Mutating an antibody Fv against bacterial acylphosphatase

The target was a bacterial acylphosphatase: MEKWHYLIKGKVQGVGFRWYVLNIARRIGISGWVKNLPDGRVEIVAESEPEQLELFTENIKKGHLGQNIYQINIEKAPATGKFKDFNISFS

The starting Fv, numbered sequentially along each chain: VH: EVTLKESGPALVKPTQTLTLTCTFSGFSQLASNEALGWIRQPPGKALEWLANIARDDEKDYNPSLKNRLTISKDTSKNQVVLTMTNMDPVDTATYYCARANSLAIGVWGQGTMVTVSS VL: DIQMTQSPSSLSASVGDRVTITCLASEDILGYLAWYQQKPGKAPKLLIYAADTLESGVPSRFSGSGSGTDYTLTISSLQPEDFATYYCQQTLLFPLTFGGGTKVEIK

The two are predicted to dock like this:
């Protein structure tokens, strides 16, 4: 189990991107959250097996809103086990 | 029990601005994956999504109507407001307020009929 | 935009018949599809979400199936109260889009 921390730059706010990420995460079974940042980026924290996290990332990139992504930065760490489900966060 | 009720003018003249208010009850705050929004239905025709507003006020609009639509909410008044500029007879429809999540629209208002004519 | 094509546009059937309504998406919607029932003069009512999950309180004669681009609503034994128009909707991407509707008339 790993934890992947995403920072996504692009036209990713005001286009339904958080719902898009949420739907992909729940279909695959990813735990964590997605939120909008004040600077216009989107932040994702995702925990699962590395194979499922690769699939999650590929689905985000190749889906309809993938063309809205200009840059995606991913930092990987061991999973914390803190998340039961995947949700949109506002904190 | 969650309820949504639309209010606004039944008749609008072409070029005027329509303002619709949805008053909601039975909840105080949207869940993180929920939104309030508006859908319309011209008489005898299919449903058309107009706009959503999320818990954090992120707004999403139907791009075919984006330049004409403004959505806002005031949780202290339990209201969601839609403004639509430059009304035309083709905009004659029943307008529904709704509460949705990422899977479906679970709660619909009763709808309010808006006729656009001279 | 994801276009939703619904067929047939209308049908007539007898009480007790099995009714099938189809919905085609212009691209893969990953099972993010809802079905609604609308009776004349009323707001739509959610029947099914996530392609195949029945909303609470919806009779078990309603079922949904499908994947990818092809989805189906089935009424296993049509009842008089099922006279209505049925709509599919994709919930994957904005703009949210609906099928054109299927009017079910009971003979």
């Amino acid at each position: 189990m790993e934890k992947w921390h995403y920072l996504i730059k692009g036209k990713v706010q005001g286009v339904g991107f958080r719902w898009y990420v949420l739907n992909i995460a729940r279909r695959i079974g990813i735990s964590g959250w997605v939120k909008n940042l004040p600077d216009g980026r989107v932040e994702i924290v995702a925990e699962s097996e590395p194979e499922q996290l690769e699939l999650f990332t590929e689905n985000i990139k190749k889906g309809h809103l993938g063309q809205n992504i200009y840059q995606i930065n991913i930092e990987k760490a061991p999973a914390t086990g803190k998340f039961k489900d995947f949700n949109i966060s506002f904190s | 029990e969650v309820t949504l009720k639309e209010s606004g003018p039944a008749l609008v003249k072409p070029t005027q601005t329509l303002t619709l208010t949805c008053t909601f009850s039975g909840f105080s705050q949207l869940a993180s994956n929920e939104a309030l929004g508006w859908i319309r239905q011209p008489p005898g025709k299919a449903l058309e999504w107009l706009a959503n507003i999320a818990r954090d006020d992120e707004k999403d609009y139907n791009p075919s109507l984006k330049n004409r639509l403004t959505i806002s909410k005031d949780t202290s008044k339990n209201q969601v407001v839609l403004t639509m500029t430059n009304m035309d007879p083709v905009d004659t429809a029943t307008y529904y307020c709704a509460r949705a999540n990422s899977l479906a629209i679970g709660v619909w208002g009763q709808g309010t009929m808006v006729t656009v004519s001279s | 935009d994801i276009q939703m094509t619904q067929s047939p546009s209308s049908l007539s059937a007898s009480v007790g018949d099995r009714v099938t309504i189809t919905c085609l998406a212009s691209e893969d919607i990953l099972g993010y599809l809802a079905w609604y029932q609308q009776k004349p003069g009323k707001a739509p009512k959610l029947l099914i979400y996530a392609a195949d999950t029945l909303e609470s309180g919806v009779p078990s004669r309603f079922s949904g199936s499908g994947s990818g681009t092809d989805y189906t609503l089935t009424i296993s034994s049509l009842q008089p109260e099922d006279f209505a128009t049925y709509y599919c909707q994709q919930t994957l991407l904005f703009p949210l889009t609906f099928g054109g509707g299927t009017k079910v008339e009971i003979k």

All structures and effects on binding described here were computed, and none has been tested by experiment.

Round 1. With heavy-chain S102P engineered into CDR-H3, the Fv was predicted to be a far looser partner than the starting design, which remained the baseline. The serine had rested against target W19 and hydrogen-bonded to target N23. The mutant could not be placed reliably on the target. Proline has neither a hydroxyl nor a backbone NH, and it restricts loop shape, so lost hydrogen bonding or a distorted loop may have been responsible.

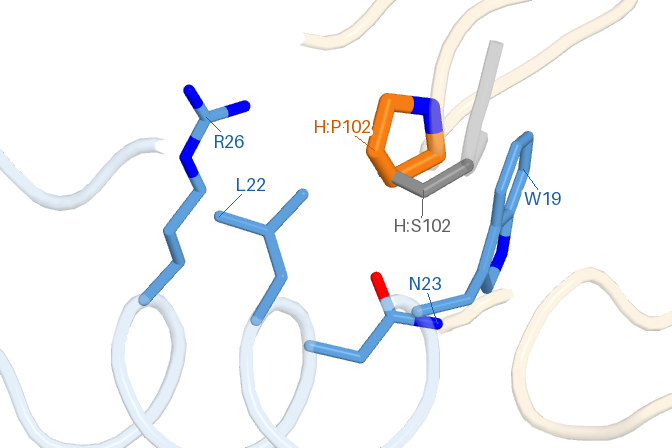
Heavy-chain S102P, with the old side chain in gray, the new one in orange, and target W19, L22, N23 and R26 in blue. Dashes in these pictures mark polar contacts in a single prediction; the discussion ignores those that don't recur across predictions.

Round 2. The heavy-chain E58A mutant looked like a large step backward in the predictions and was dropped. This CDR-H2 glutamate had formed a salt bridge with target R18 and hydrogen bonds with target N36 and the backbone of target G14. Alanine's methyl group can supply none of these, which probably explains why no dependable model of the complex emerged.

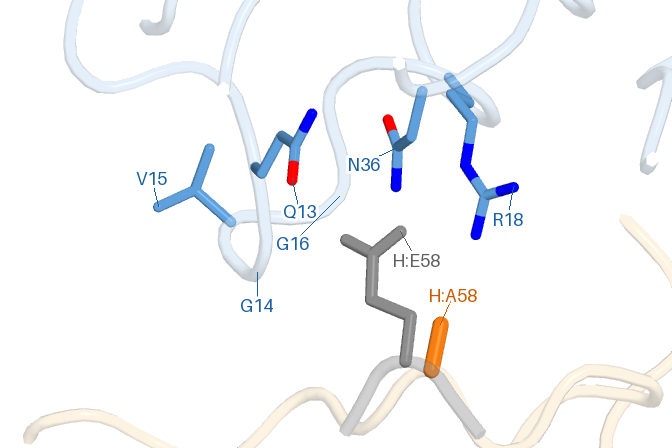
Heavy-chain E58A, shown with target G14, R18, N36 and their neighbors.

Round 3. Following heavy-chain E58F, the target was expected to be bound far worse than by the baseline. Again the binding geometry was uncertain, and the glutamate stayed. Since a large aromatic ring did not work where a methyl group had also failed, the site seemed to need the carboxylate's charge and hydrogen bonding more than any particular volume.

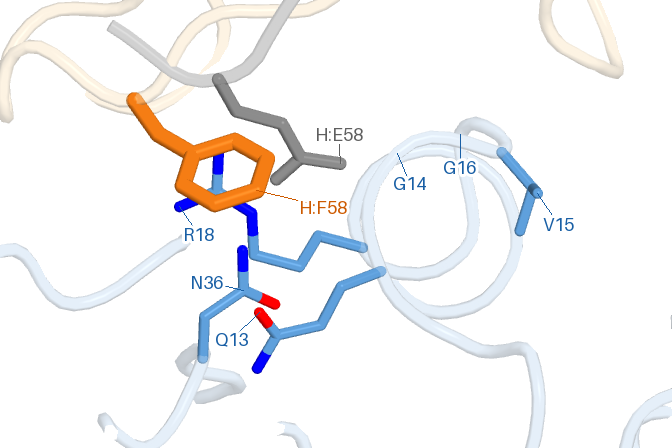
Heavy-chain E58F beside target Q13 through G16, R18 and N36.

Round 4. Predicted affinity for the light-chain L93G variant went up, and it became the baseline. The CDR-L3 leucine had lain against target Y20, H64 and L65, whereas glycine only grazed H64. New contacts appeared elsewhere: heavy-chain D60 with target G14, light-chain I2 with target H64, and light-chain L30 with target I24. Removing the side chain may have let the Fv settle more closely, a reminder that a residue touching the target is not necessarily helping.

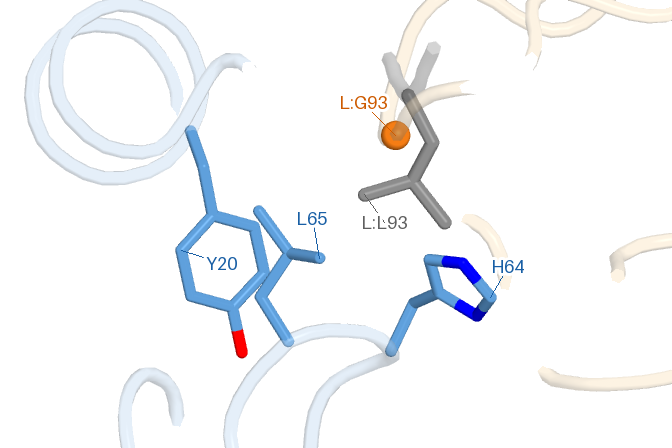
Light-chain L93G with target Y20, H64 and L65.

Round 5. In the case of heavy-chain K59L, modeled binding was essentially unaffected, so the lysine stayed. Both residues merely brushed target G14 from CDR-H2. A hydrogen bond from light-chain Y32 to the backbone of target I24 disappeared without evident cost. Trading a charge for a hydrophobic group probably mattered little because this position was hardly engaged.

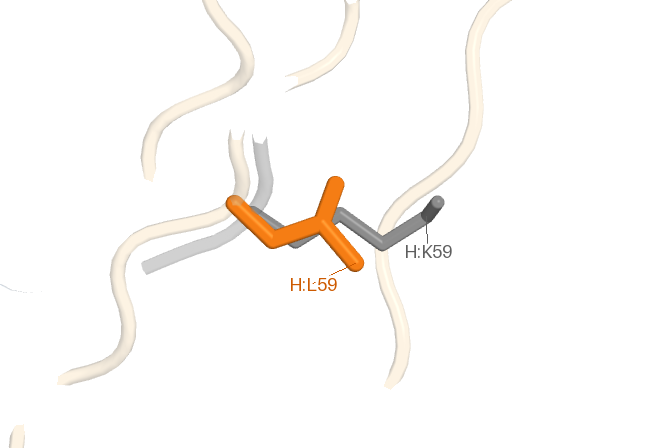
Heavy-chain K59L, with no target residue near enough to be drawn.

Round 6. When it came to heavy-chain N33W, predicted binding stayed about where it was, and the baseline held. The CDR-H1 asparagine had touched target L22 and used its backbone to hydrogen-bond to target W19. Tryptophan only skimmed target W19, L22, R26, N87 and I88. The backbones of light-chain T91 and L92 gained hydrogen bonds to the target, while heavy-chain A35, D60 and S102 gave up contacts. The added bulk apparently rearranged the interface for no net benefit.

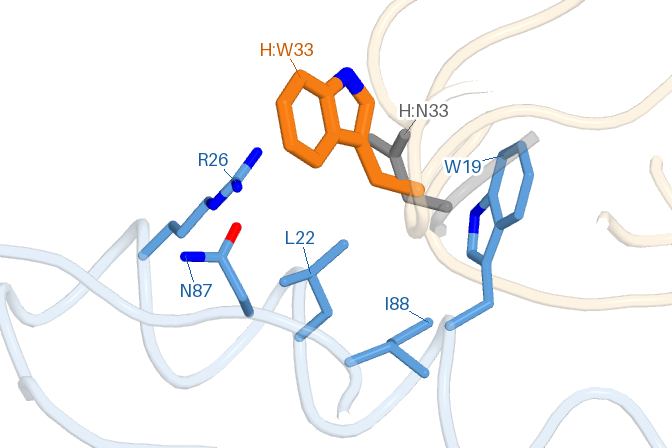
Heavy-chain N33W among target W19, L22, R26, N87 and I88.

Round 7. With heavy-chain S102V built in, the Fv was computed to be a much looser partner, and the mutation was discarded. Valine sat against target W19, L22 and N23 but lost serine's side-chain and backbone hydrogen bonds to N23. Heavy-chain N33 and A35 also lost their hold on target W19, and new light-chain hydrogen bonds did not compensate. Nonpolar contact seemed a poor substitute for a hydroxyl paired with the amide of target N23.

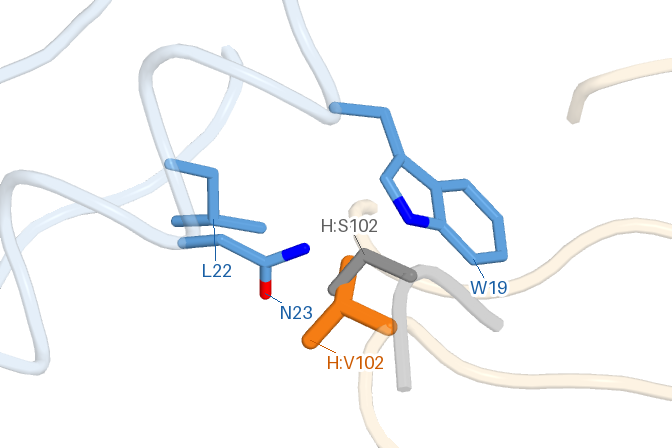
Heavy-chain S102V with target W19, L22 and N23.

Round 8. The light-chain G31N mutant looked like a wash in the modeling and was not kept. Glycine and asparagine alike made only glancing contact with target R27 from CDR-L1. The light-chain L92 backbone gained a hydrogen bond to target N23, while heavy-chain A35 and D60 and light-chain L30 lost some packing. The new amide appeared to find no partner of its own.

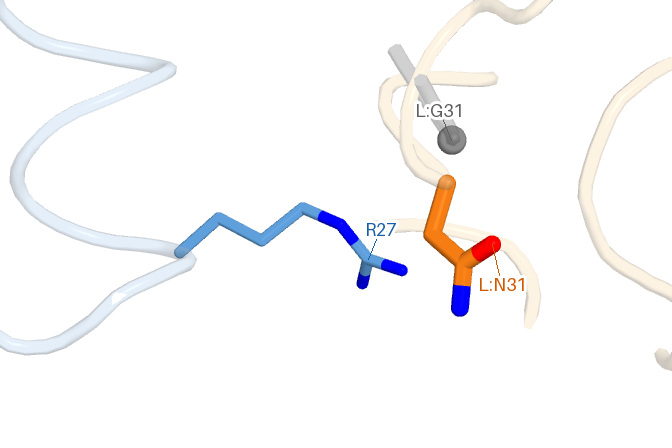
Light-chain G31N near target R27.

Round 9. Following heavy-chain N33D, the target was predicted to be bound better than by the baseline, and the mutation was carried forward alongside light-chain L93G. Aspartate kept the backbone hydrogen bond to target W19, gave up contact with target L22, and formed a salt bridge with target R26. Because aspartate is nearly the same shape as asparagine, the likely source of the gain was its negative charge, something the tryptophan tried earlier could not offer.

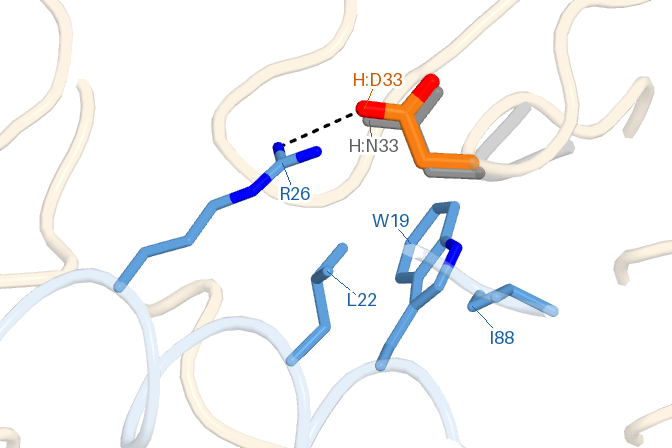
Heavy-chain N33D with target W19, L22, R26 and I88.

Round 10. Computed affinity for the light-chain L92D variant stayed about the same, leaving the baseline in place. The CDR-L3 leucine had leaned on target Y20, while aspartate scarcely reached target Y20 or H64. Light-chain L30 and Y32 also lost interactions with target R27, as did light-chain T91 with target N23. The contacts did not explain why these losses cost so little.

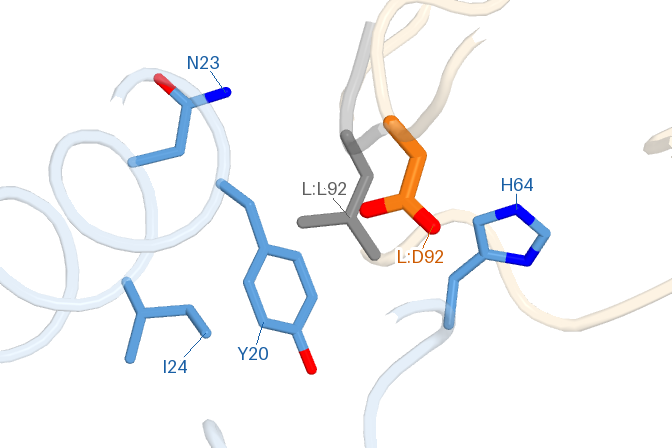
Light-chain L92D beside target Y20, N23, I24 and H64.

Round 11. As for heavy-chain S32F, predicted binding suffered, and the serine was retained. Both residues lay against target I88 and F90 from CDR-H1, so the contacts offered no clear cause. An aromatic ring might seem a natural match for these hydrophobic neighbors, but it may have been too bulky and rigid for the space.

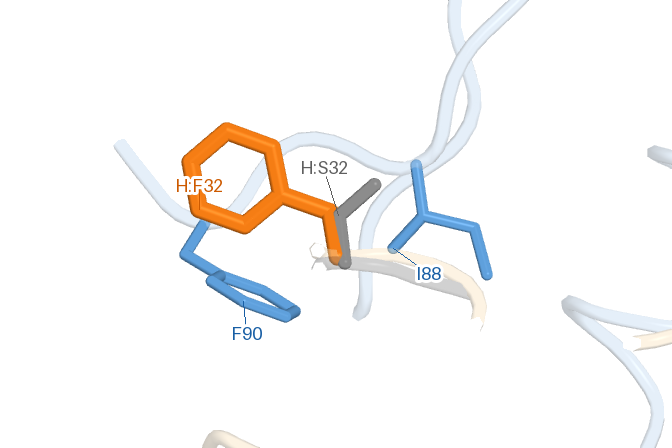
Heavy-chain S32F with target I88 and F90.

Round 12. When it came to heavy-chain S32E, modeled binding remained roughly level, and the baseline was unchanged. Glutamate preserved the contacts with target I88 and F90 and added a salt bridge to target R26. Its flexible chain may have fitted more easily than phenylalanine. However, heavy-chain D33 already paired with that arginine, so another acid perhaps earned only enough to offset the cost of shedding its water.

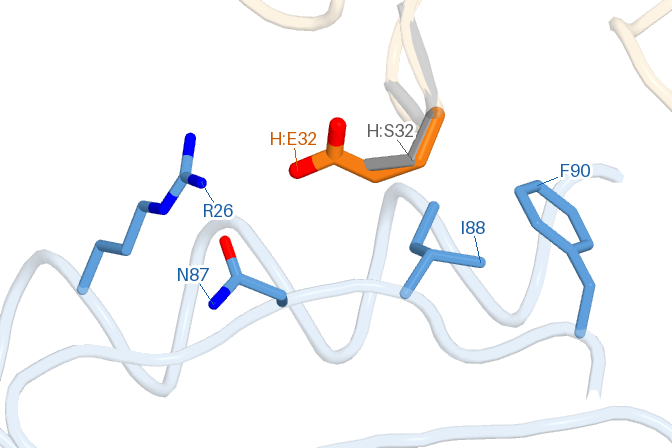
Heavy-chain S32E with target R26, N87, I88 and F90.

Round 13. With heavy-chain D60N introduced into CDR-H2, the Fv was expected to be about as tight a partner as before, so the aspartate stayed. It had hydrogen-bonded to the backbones of target V15 and G16. Asparagine kept the V15 bond and the packing against target G14 but lost the G16 bond. A neutral polar group therefore seemed adequate against this stretch of backbone.

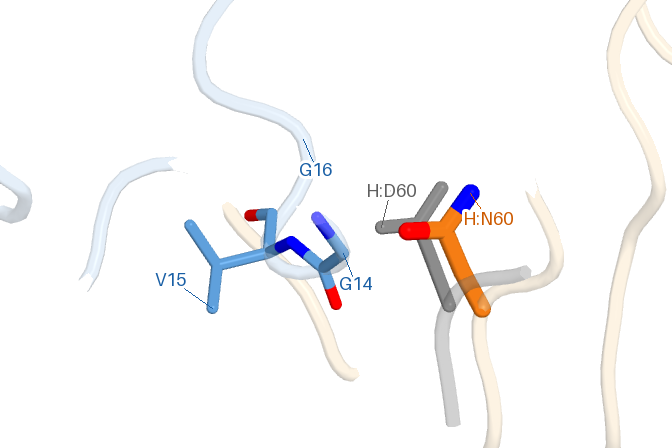
Heavy-chain D60N alongside target G14, V15 and G16.

Round 14. The heavy-chain N101S mutant looked neither better nor worse in the predictions and was set aside. Asparagine and serine each made only faint contact with target W19 from CDR-H3. Exchanging small polar residues at such a marginal position presumably left little to gain or lose.

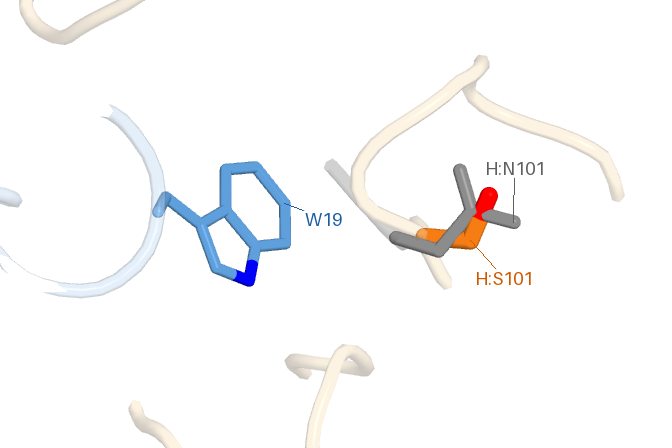
Heavy-chain N101S near target W19.

Round 15. After heavy-chain N101Y, the target was predicted to be bound worse than by the baseline, which was kept. Tyrosine made no consistent target contact. Heavy-chain S102 lost its packing against target W19 and its backbone hydrogen bond to target N23, and heavy-chain D33 lost its bond to W19. Replacement contacts, including heavy-chain S102 with target R26 and heavy-chain L103 with target W19, evidently fell short. The large ring may have acted indirectly by shifting CDR-H3.

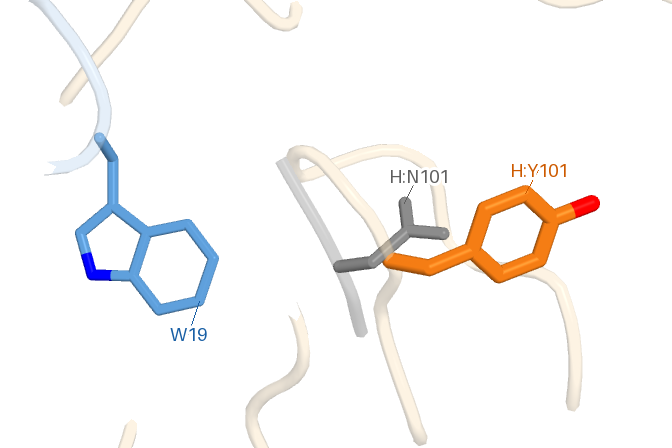
Heavy-chain N101Y, shown with target W19.

Round 16. Predicted affinity for the heavy-chain S102T variant rose, and the mutation joined the baseline. Threonine kept serine's contact with target W19 and its side-chain hydrogen bond to target N23, and it also packed against N23. The backbone hydrogen bonds from this position and from heavy-chain D33 were lost, while the backbones of light-chain T91 and L92 gained bonds to target W19 and N23, respectively. Valine is almost the same shape and had fared far worse, suggesting that the extra methyl helped only with the hydroxyl still present.

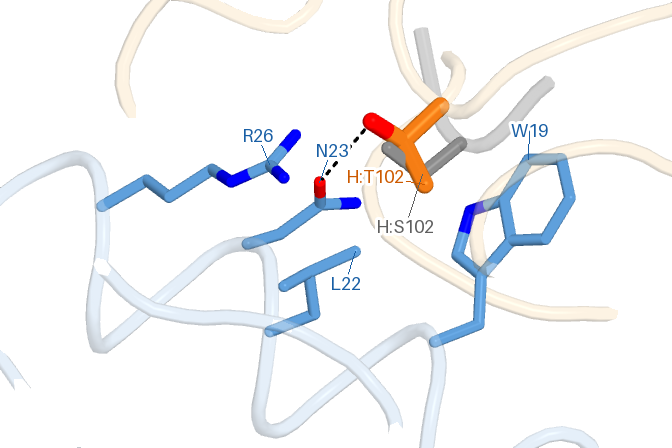
Heavy-chain S102T with target W19, L22, N23 and R26.

Round 17. On the matter of heavy-chain R55K, computed binding was largely unaffected, and the arginine remained. Either CDR-H2 residue rested against target F90. Both carry a positive charge on a long aliphatic stem that can lie along an aromatic ring, so arginine's guanidinium group appeared unnecessary.

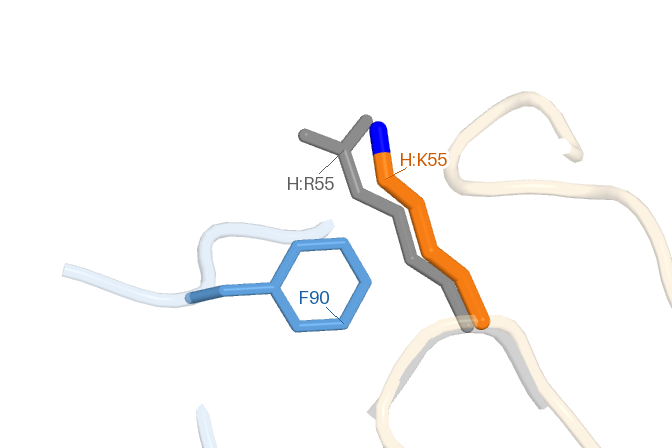
Heavy-chain R55K beside target F90.

Round 18. When it came to light-chain E27D, predicted binding hardly moved, and the mutation was not adopted. The CDR-L1 glutamate had pressed against target H64, whereas the shorter aspartate only just reached target G63 and H64. That packing probably contributed little.

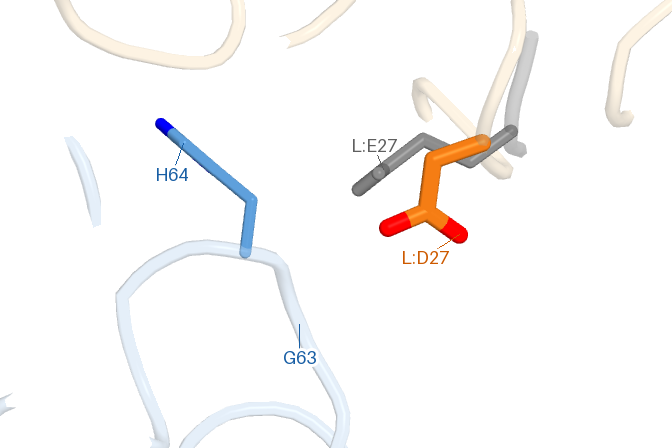
Light-chain E27D with target G63 and H64.

The best design overall combined light-chain L93G with heavy-chain N33D+S102T. It was predicted to bind far better than the starting Fv, and its interface was modeled with confidence.

Its sequence was: VH: EVTLKESGPALVKPTQTLTLTCTFSGFSQLASDEALGWIRQPPGKALEWLANIARDDEKDYNPSLKNRLTISKDTSKNQVVLTMTNMDPVDTATYYCARANTLAIGVWGQGTMVTVSS VL: DIQMTQSPSSLSASVGDRVTITCLASEDILGYLAWYQQKPGKAPKLLIYAADTLESGVPSRFSGSGSGTDYTLTISSLQPEDFATYYCQQTLGFPLTFGGGTKVEIK

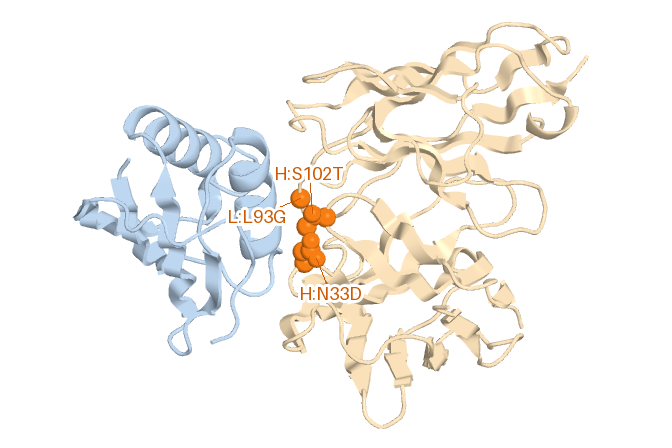
The whole final complex, with the target in pale blue, the Fv in pale orange, and the mutations light-chain L93G and heavy-chain N33D+S102T as orange spheres.

Taken together, the predictions favored a binder that met the target's arginines with well-placed acids. Heavy-chain E58 paired with target R18 while hydrogen-bonding to target G14 and N36, and neither alanine nor phenylalanine could replace it. Heavy-chain D56, which was never varied, also paired with R18, and heavy-chain D33 engaged target R26. Against the backbone of target G14 through G16, either aspartate or asparagine served at heavy-chain position 60.

At target W19 and N23, the predictions favored a small hydroxyl-bearing residue at heavy-chain position 102, with threonine the best of those tried. Light-chain Y32 and F94 added aromatic packing along the same target helix, supported by backbone hydrogen bonds from light-chain T91 and L92. Glycine was preferred to leucine at light-chain position 93, and serine sufficed at heavy-chain position 32, facing target I88 and F90.

The changes to avoid, by these predictions, were removing the carboxylate at heavy-chain position 58, removing the hydroxyl at heavy-chain position 102, and placing aromatic rings at heavy-chain positions 32 or 101. Modest swaps at lightly engaged positions made little difference. The predicted gains came from trimming a side chain, or from adding a charge or a methyl group while preserving the rest of a residue's shape.